# Binder side chains at a loop-rich site on dihydroneopterin aldolase

This site on dihydroneopterin aldolase from Synergistaceae mixes nonpolar side chains with acidic groups and exposed loop backbone. A binder has to cover the greasy patches while giving the polar atoms partners to replace the water they lose.

Target sequence: MLTTMTIKGIHFHAFHGALEVERELGQVLEIELSISYDVDPSSLDKDKMPPIMDASVYDIVQKVVMTTKFKAMEGLALEIARRIMLTYSVAELVSVVIRRRQLFIPGDVQSAEVEITVDREDLGEK

Starting minibinder, 86 residues: GVNDLSEAGKDVIVRSVAKILKAVGIDIPESELRELLDLNENADSVADGIADALDDLKARRPDMILSPRFKQNIVEIAMLQLEQAQ

Structure prediction before any mutation:
């Protein structure tokens, strides 16, 4: 059975970006992710723990975001996906969205975002 | 209010605002930003004082692009820098 866990609206003030000022001063990054995994329906009875813990996924994201400084948002997103897939061998596909709303653009721009979708082949595992 | 800030707090704000503006090609002397911040020291909050200083800057430079959203972004980031320094 294909199952997808989605976590939306994760926010950090973090120090990533192509501009030096973005890495020095930081900005709020909004992170949304989804994890697709196959689960045997017989393993989902009332007494079984979930295959992937949402709190553990959040902790992975927090650690990557708060301990690194990527110039490219795509690089940050890939590292998040890599760490999740390293931690959960059942994960077959991870999608990561990084959205910025505090843009260093003088015009009226609401947000900019990047989205990546990563499978095991992208990581060189299959 | 801005009049409750230490000189170090005002320096953090001015430096942060100057760096953000410079990153988008707007080179404003820190002394001018400091003057504008001081002229707005009686605003209801520090955030309002920064916003009003940026409005005054725009008034002096009408060709400068400073959308309401960009102004809000500058204020939010400058306030966070001040909080980090305290």
């Amino acid at each position: 059975m294909l199952t997808t866990m989605t976590i939306k609206g994760i926010h950090f003030h973090a120090f990533h970006g192509a501009l030096e000022v973005e890495r020095e001063l930081g900005q709020v990054l909004e992170i949304e992710l989804s994890i697709s995994y196959d689960v045997d329906p017989s393993s989902l009875d009332k007494d079984k723990m979930p295959p992937i813990m949402d709190a553990s996924v959040y902790d992975i994201v927090q650690k990557v975001v708060m301990t690194t400084k990527f110039k490219a948002m795509e690089g940050l997103a890939l590292e998040i996906a890599r760490r999740i897939m390293l931690t959960y061998s059942v994960a077959e596909l991870v999608s990561v969205v990084i959205r910025r709303r505090q843009l260093f653009i003088p015009g009226d721009v609401q947000s900019a975002e990047v989205e990546i979708t990563v499978d095991r082949e992208d990581l060189g595992e299959k | 209010g801005v009049n409750d800030l230490s000189e170090a707090g005002k320096d953090v704000i001015v430096r942060s605002v100057a760096k953000i503006l410079k990153a988008v090609g707007i080179d404003i002397p820190e002394s001018e930003l400091r003057e504008l911040l001081d002229l707005n020291e009686n605003a209801d909050s520090v955030a309002d004082g920064i916003a009003d200083a940026l409005d005054d800057l725009k008034a002096r430079r009408p060709d400068m692009i400073l959308s309401p959203r960009f102004k809000q972004n500058i204020v939010e980031i400058a306030m966070l820098q001040l909080e980090q320094a305290q």

Every structure and effect here comes from computational prediction of the interface, and none is measured. Each candidate is made from, and compared with, the current lead, initially the starting design. Residues belong to the binder unless marked as the target's.

## 1. I77V

I77, in helix 4, lies against target L25, Q102 and F104. Shortening it to valine is predicted to be tolerated, leaving the lead unchanged. Valine reaches the same residues, so the extra carbon seems dispensable.

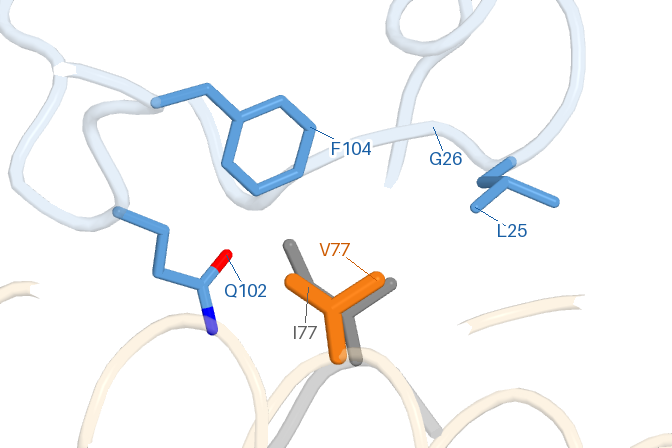
I77V beside target L25, Q102 and F104, with the old side chain gray, the new one orange and target residues blue. The close-ups each come from a single predicted structure, whose polar contacts are dashed; some don't hold up in repeat predictions, and the text doesn't count them.

## 2. I65M/F70Y

Loop residue I65 touches target P106, while F70 in helix 4 covers target F104, I105 and P106. The pair ranks about level with the current lead and is not kept. Both new side chains retain these contacts, tyrosine presumably because it preserves the aromatic ring.

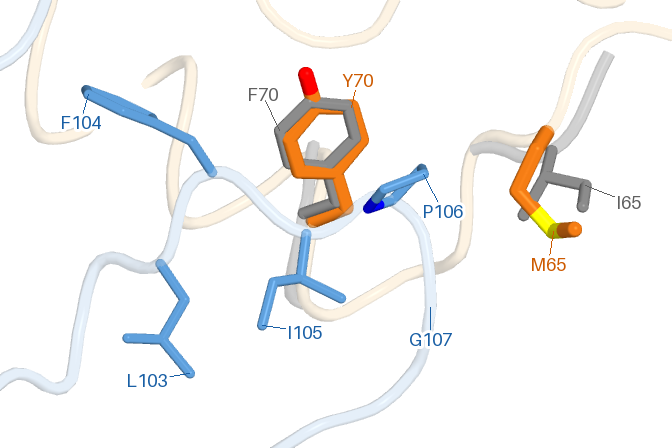
I65M/F70Y along target L103 to G107.

## 3. K19E/E76D

K19 in helix 1 forms a salt bridge with target E24, and E76 in helix 4 hydrogen-bonds to target Q102. This candidate ranks worse. E19 puts a negative charge near target E24, and the shorter D76 hardly reaches target Q102. Either change could be responsible.

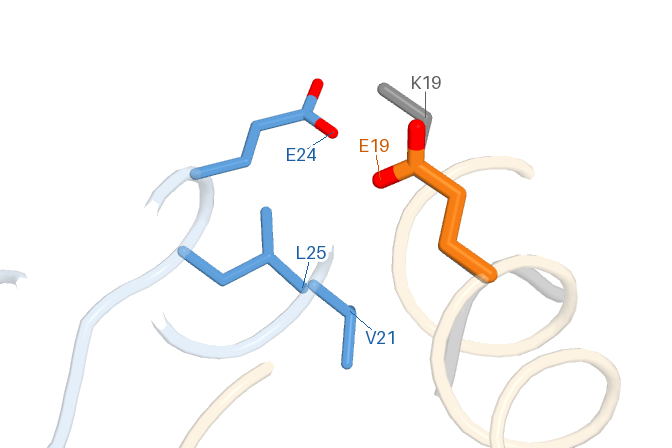
K19E with target V21, E24 and L25.

## 4. V24I/R69T

V24 in helix 1 meets target F104 and P106. R69 in helix 4 forms a salt bridge with target D108 and touches target V109 and Q110. The replacements are computed to be neutral, so the lead stands. I24 retains only target P106, while T69 hydrogen-bonds to target D108 and Q110, perhaps offsetting the lost bridge.

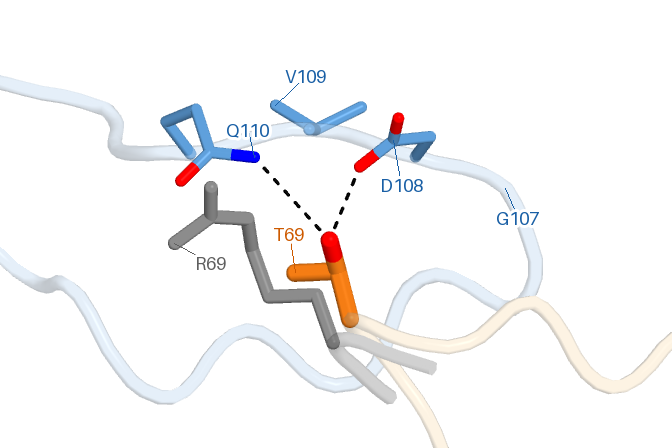
R69T with target D108, V109 and Q110.

## 5. Q81Y

Q81, in helix 4, rests against target L25 and hydrogen-bonds to its backbone. Tyrosine here is computed to be unfavorable. It keeps the packing but loses the bond, suggesting that the glutamine amide supplies something bulk cannot.

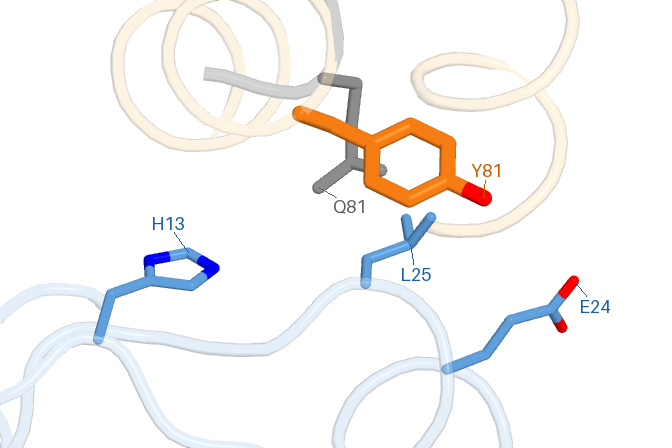
Q81Y near target H13, E24 and L25.

## 6. R69Q/Q84R

R69 pairs with target D108, whereas Q84, late in helix 4, has no consistent partner. The candidate ranks better and becomes the current lead. Q69 touches target D108 without a salt bridge, while R84 lies against target H13 and F15 and hydrogen-bonds to the backbone of target E24. Arginine's reach and affinity for aromatic rings plausibly explain the predicted gain, though neither replacement is tested alone.

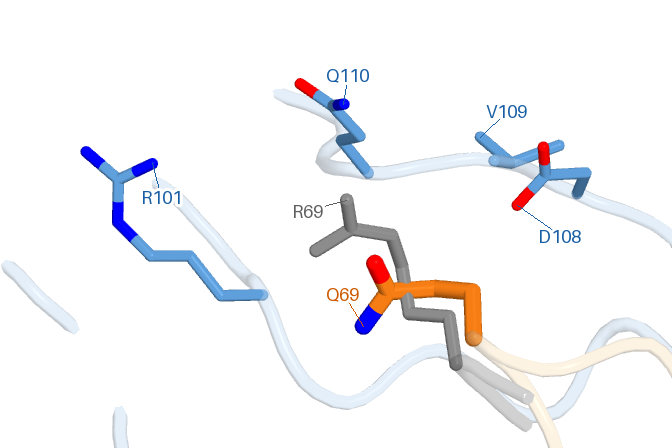
R69Q with target R101, D108, V109 and Q110.

## 7. E76K

This replacement reverses the charge of E76, the hydrogen-bond partner of target Q102. It is predicted to be severely damaging. The binder can no longer be placed reliably, so contacts offer no explanation, although the negative charge may matter.

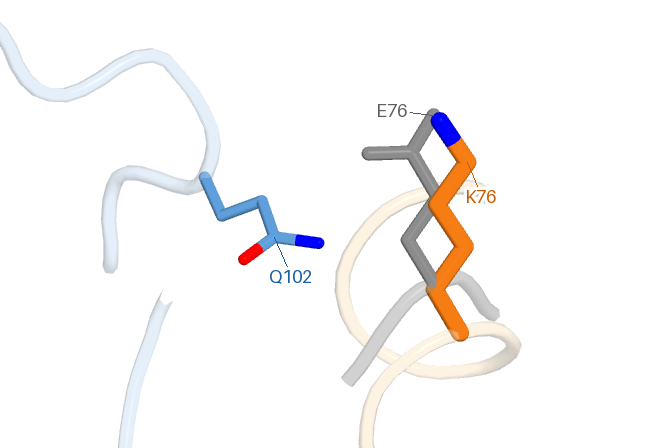
E76K and target Q102.

## 8. Q81K/R84Q

Q81 and R84 bond to the backbone of target L25 and E24, respectively, and R84 also meets target H13 and F15. Replacing both ranks far worse. The complex is too uncertain to read, but disturbing neighboring backbone bonds could loosen this end of helix 4.

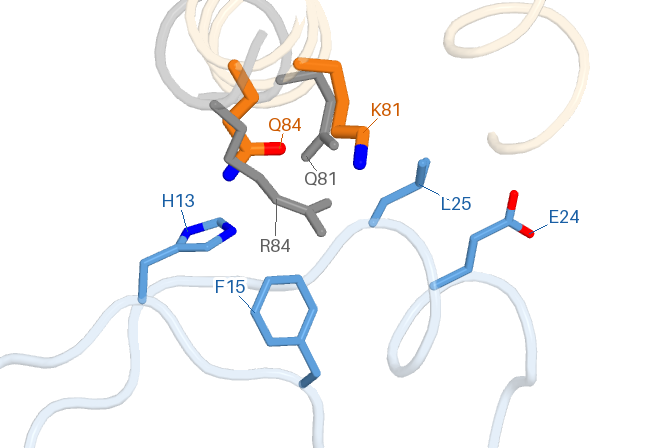
Q81K/R84Q with target H13, F15, E24 and L25.

## 9. K19S/R84H

K19 engages the carboxylate of target E24, and R84 its backbone. Together, the replacements are computed to be unfavorable. S19 only grazes target V21, and H84 finds no lasting partner. Both are probably too short to make the former interactions.

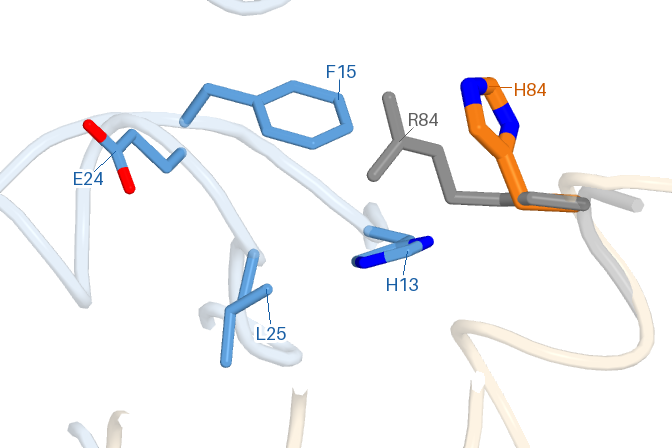
R84H with target H13, F15, E24 and L25.

## 10. S16A/P68N

S16 in helix 1 just brushes target L25, and P68 in helix 4 makes no persistent contact. The pair is predicted to be advantageous and is carried forward. A16 remains peripheral, N68 skims target D108, and contacts of Q69 with target D108 and I77 with target Q27 disappear. None of this explains the gain; adding alanine and removing proline may instead suit the binder's helices.

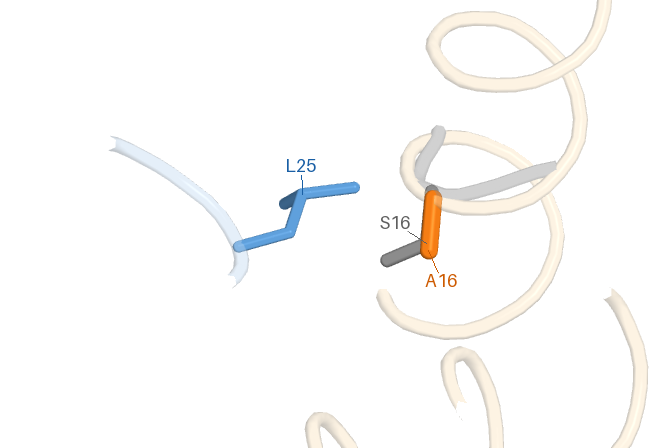
S16A and target L25.

## 11. S67N/F70Q

Loop residue S67 hydrogen-bonds to the backbone of target P106 and G107, beside F70 on target F104 to P106. This candidate ranks far worse, and no dependable arrangement emerges. Crowding the loop, putting an amide on a nonpolar patch, or both could be the cause.

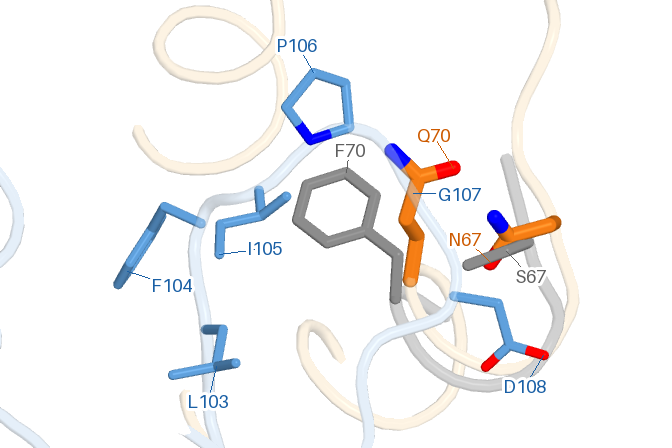
S67N/F70Q along target L103 to D108.

## 12. I65M/E76N

I65 contacts target P106, and E76 bonds to target Q102. The combination is computed to be strongly unfavorable. M65 touches target P106 and G107, but N76 scarcely meets target Q102; L80 also loses target V28, and R84 loses target H13. Since I65M is tolerated in candidate 2, suspicion falls on E76N.

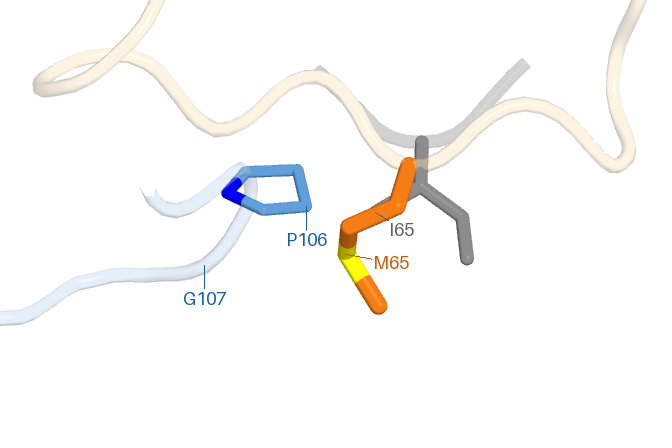
I65M with target P106 and G107.

## 13. L66A/E76K

Loop residue L66 has only a glancing contact with target P106, while E76 holds target Q102. Heavy damage is predicted, and the binder's position becomes uncertain. E76K does this alone in candidate 7, so little can be learned about L66A.

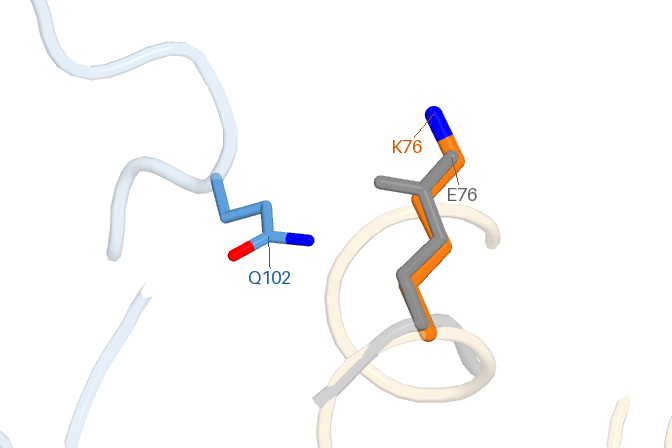
E76K beside target Q102.

## 14. E76S

Serine replaces the longer, charged E76 opposite target Q102. The result ranks far worse. S76 still hydrogen-bonds to target Q102, but L80 loses target V28 and R84 loses target H13, while I77 gains target Q27. A hydrogen bond alone appears insufficient: glutamate's length and charge may help position helix 4.

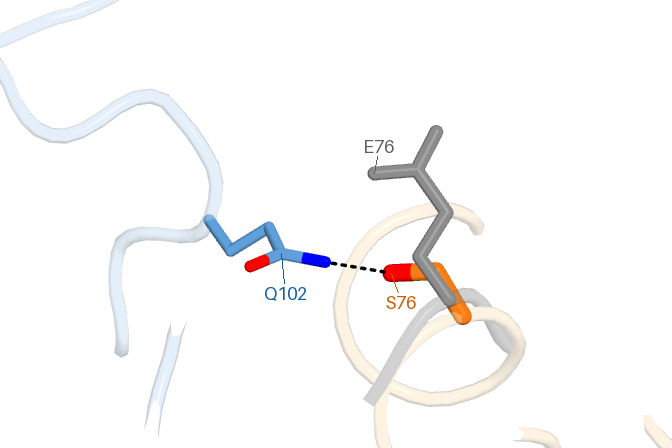
E76S and target Q102.

## 15. K19E/L80A

K19 pairs with target E24, and L80 in helix 4 sits against target H13 and V28. These replacements are predicted to be damaging. E19 again faces a like charge, and A80 nearly loses target H13, although I77 gains target Q27. Repulsion and reduced packing may both contribute.

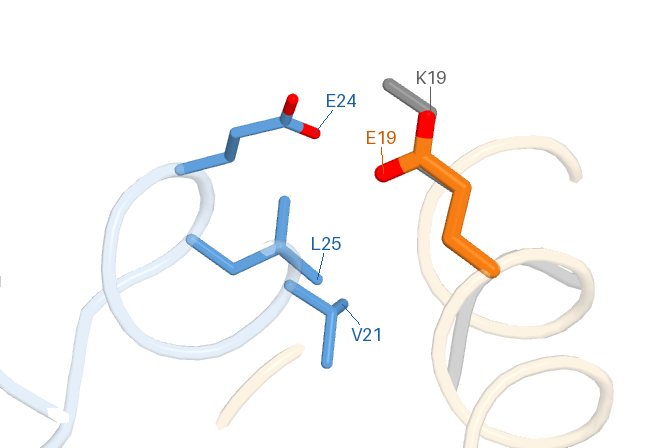
K19E near target V21, E24 and L25.

## 16. K19N/F70L

K19 supplies the salt bridge to target E24, and F70 the ring over target F104 to P106. Changing both is computed to be highly unfavorable. No trustworthy complex results, possibly because helices 1 and 4 each lose an anchor at once.

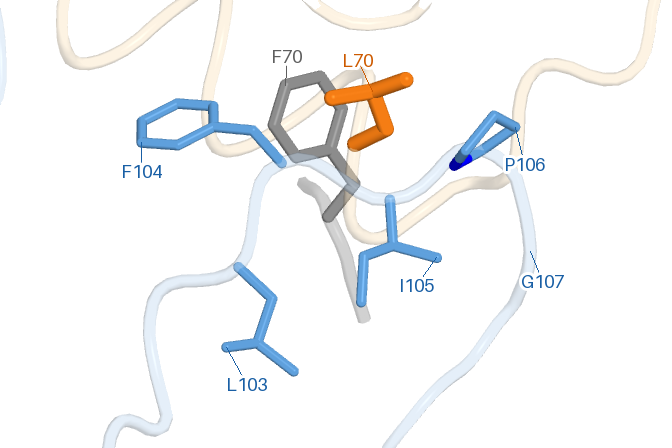
F70L along target L103 to G107.

## 17. F70H

F70, spanning target F104, I105 and P106, is now replaced alone. Histidine ranks worse. It loses target F104, while I65's contact and S67's hydrogen bonds with target P106 vanish, though Q69 regains target D108. The smaller, more polar ring seems to support the neighboring binder loop less well.

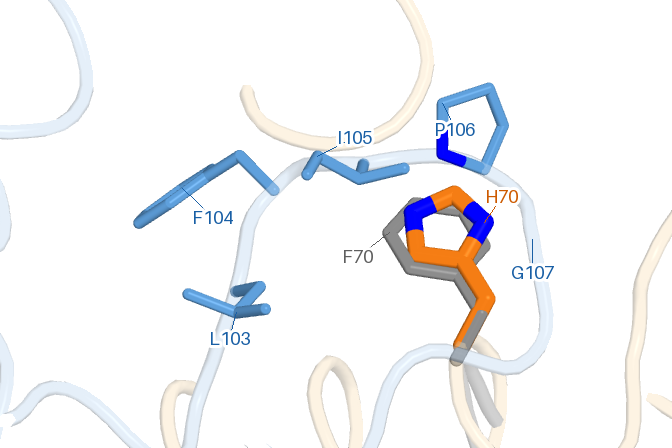
F70H along target L103 to G107.

## 18. L80F

L80 touches target H13 and V28. Phenylalanine is computed to be favorable, and this candidate becomes the current lead. F80 retains only target H13, which R84 no longer touches. Ring-to-ring packing may suit that histidine, though the contacts alone do not account for the gain.

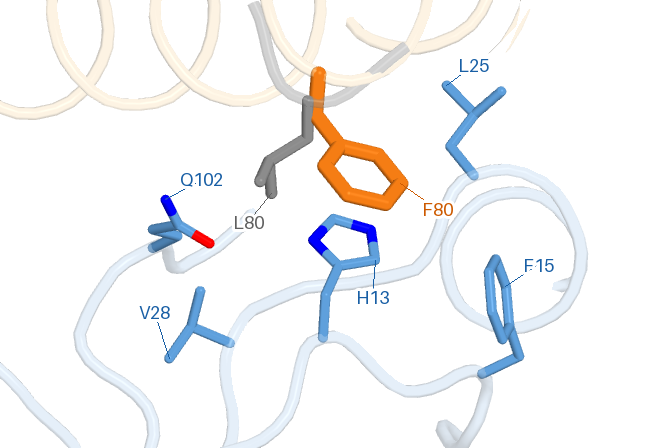
L80F among target H13, F15, L25, V28 and Q102.

## 19. S67A/Q81L

The S67 side chain bonds to the backbone of target P106 and G107, and Q81 to that of target L25. The nonpolar pair ranks worse. A67 keeps the backbone-to-backbone bond with target P106, but both side chains lose their hydrogen bonds, and I77 loses target L25. The remaining packing apparently cannot compensate.

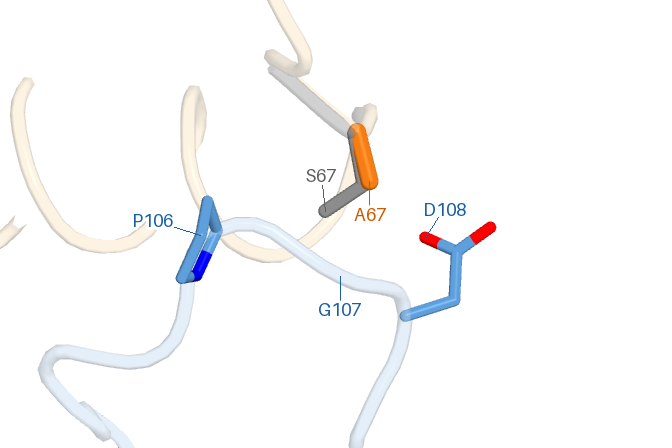
S67A with target P106, G107 and D108.

## What the target wants

Candidate 18 is the best design overall. It carries S16A/P68N/R69Q/L80F/Q84R, ranks far better than the start and has a confidently predicted interface.

Final sequence: GVNDLSEAGKDVIVRAVAKILKAVGIDIPESELRELLDLNENADSVADGIADALDDLKARRPDMILSNQFKQNIVEIAMFQLERAQ

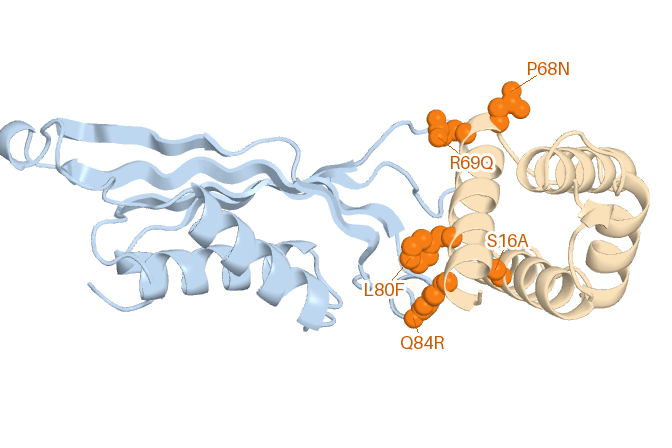
The final complex, with the target pale blue, the binder pale orange and side chains that differ from the start as orange spheres.

The predictions favor a nonpolar center, with I20, V24, I65, F70 and I77 covering target L25 and F104 to P106. Conservative replacements at 24, 65 and 77 appear tolerated. Position 70 suits phenylalanine or probably tyrosine, and position 80 prefers phenylalanine to leucine against target H13.

Around this center, they favor glutamate at 76 facing target Q102, lysine at 19 opposite target E24, and side chains that hydrogen-bond to target backbone: S67, Q81, R84 and the unvaried N73. Support for K19, S67 and R84, as for A16 and N68, comes only from paired replacements. The salt bridge at 69 seems expendable.

The predictions argue most strongly against giving up E76. They also disfavor a smaller side chain at 70, an acid at 19, and trading hydrogen bonds to the target's backbone for packing alone.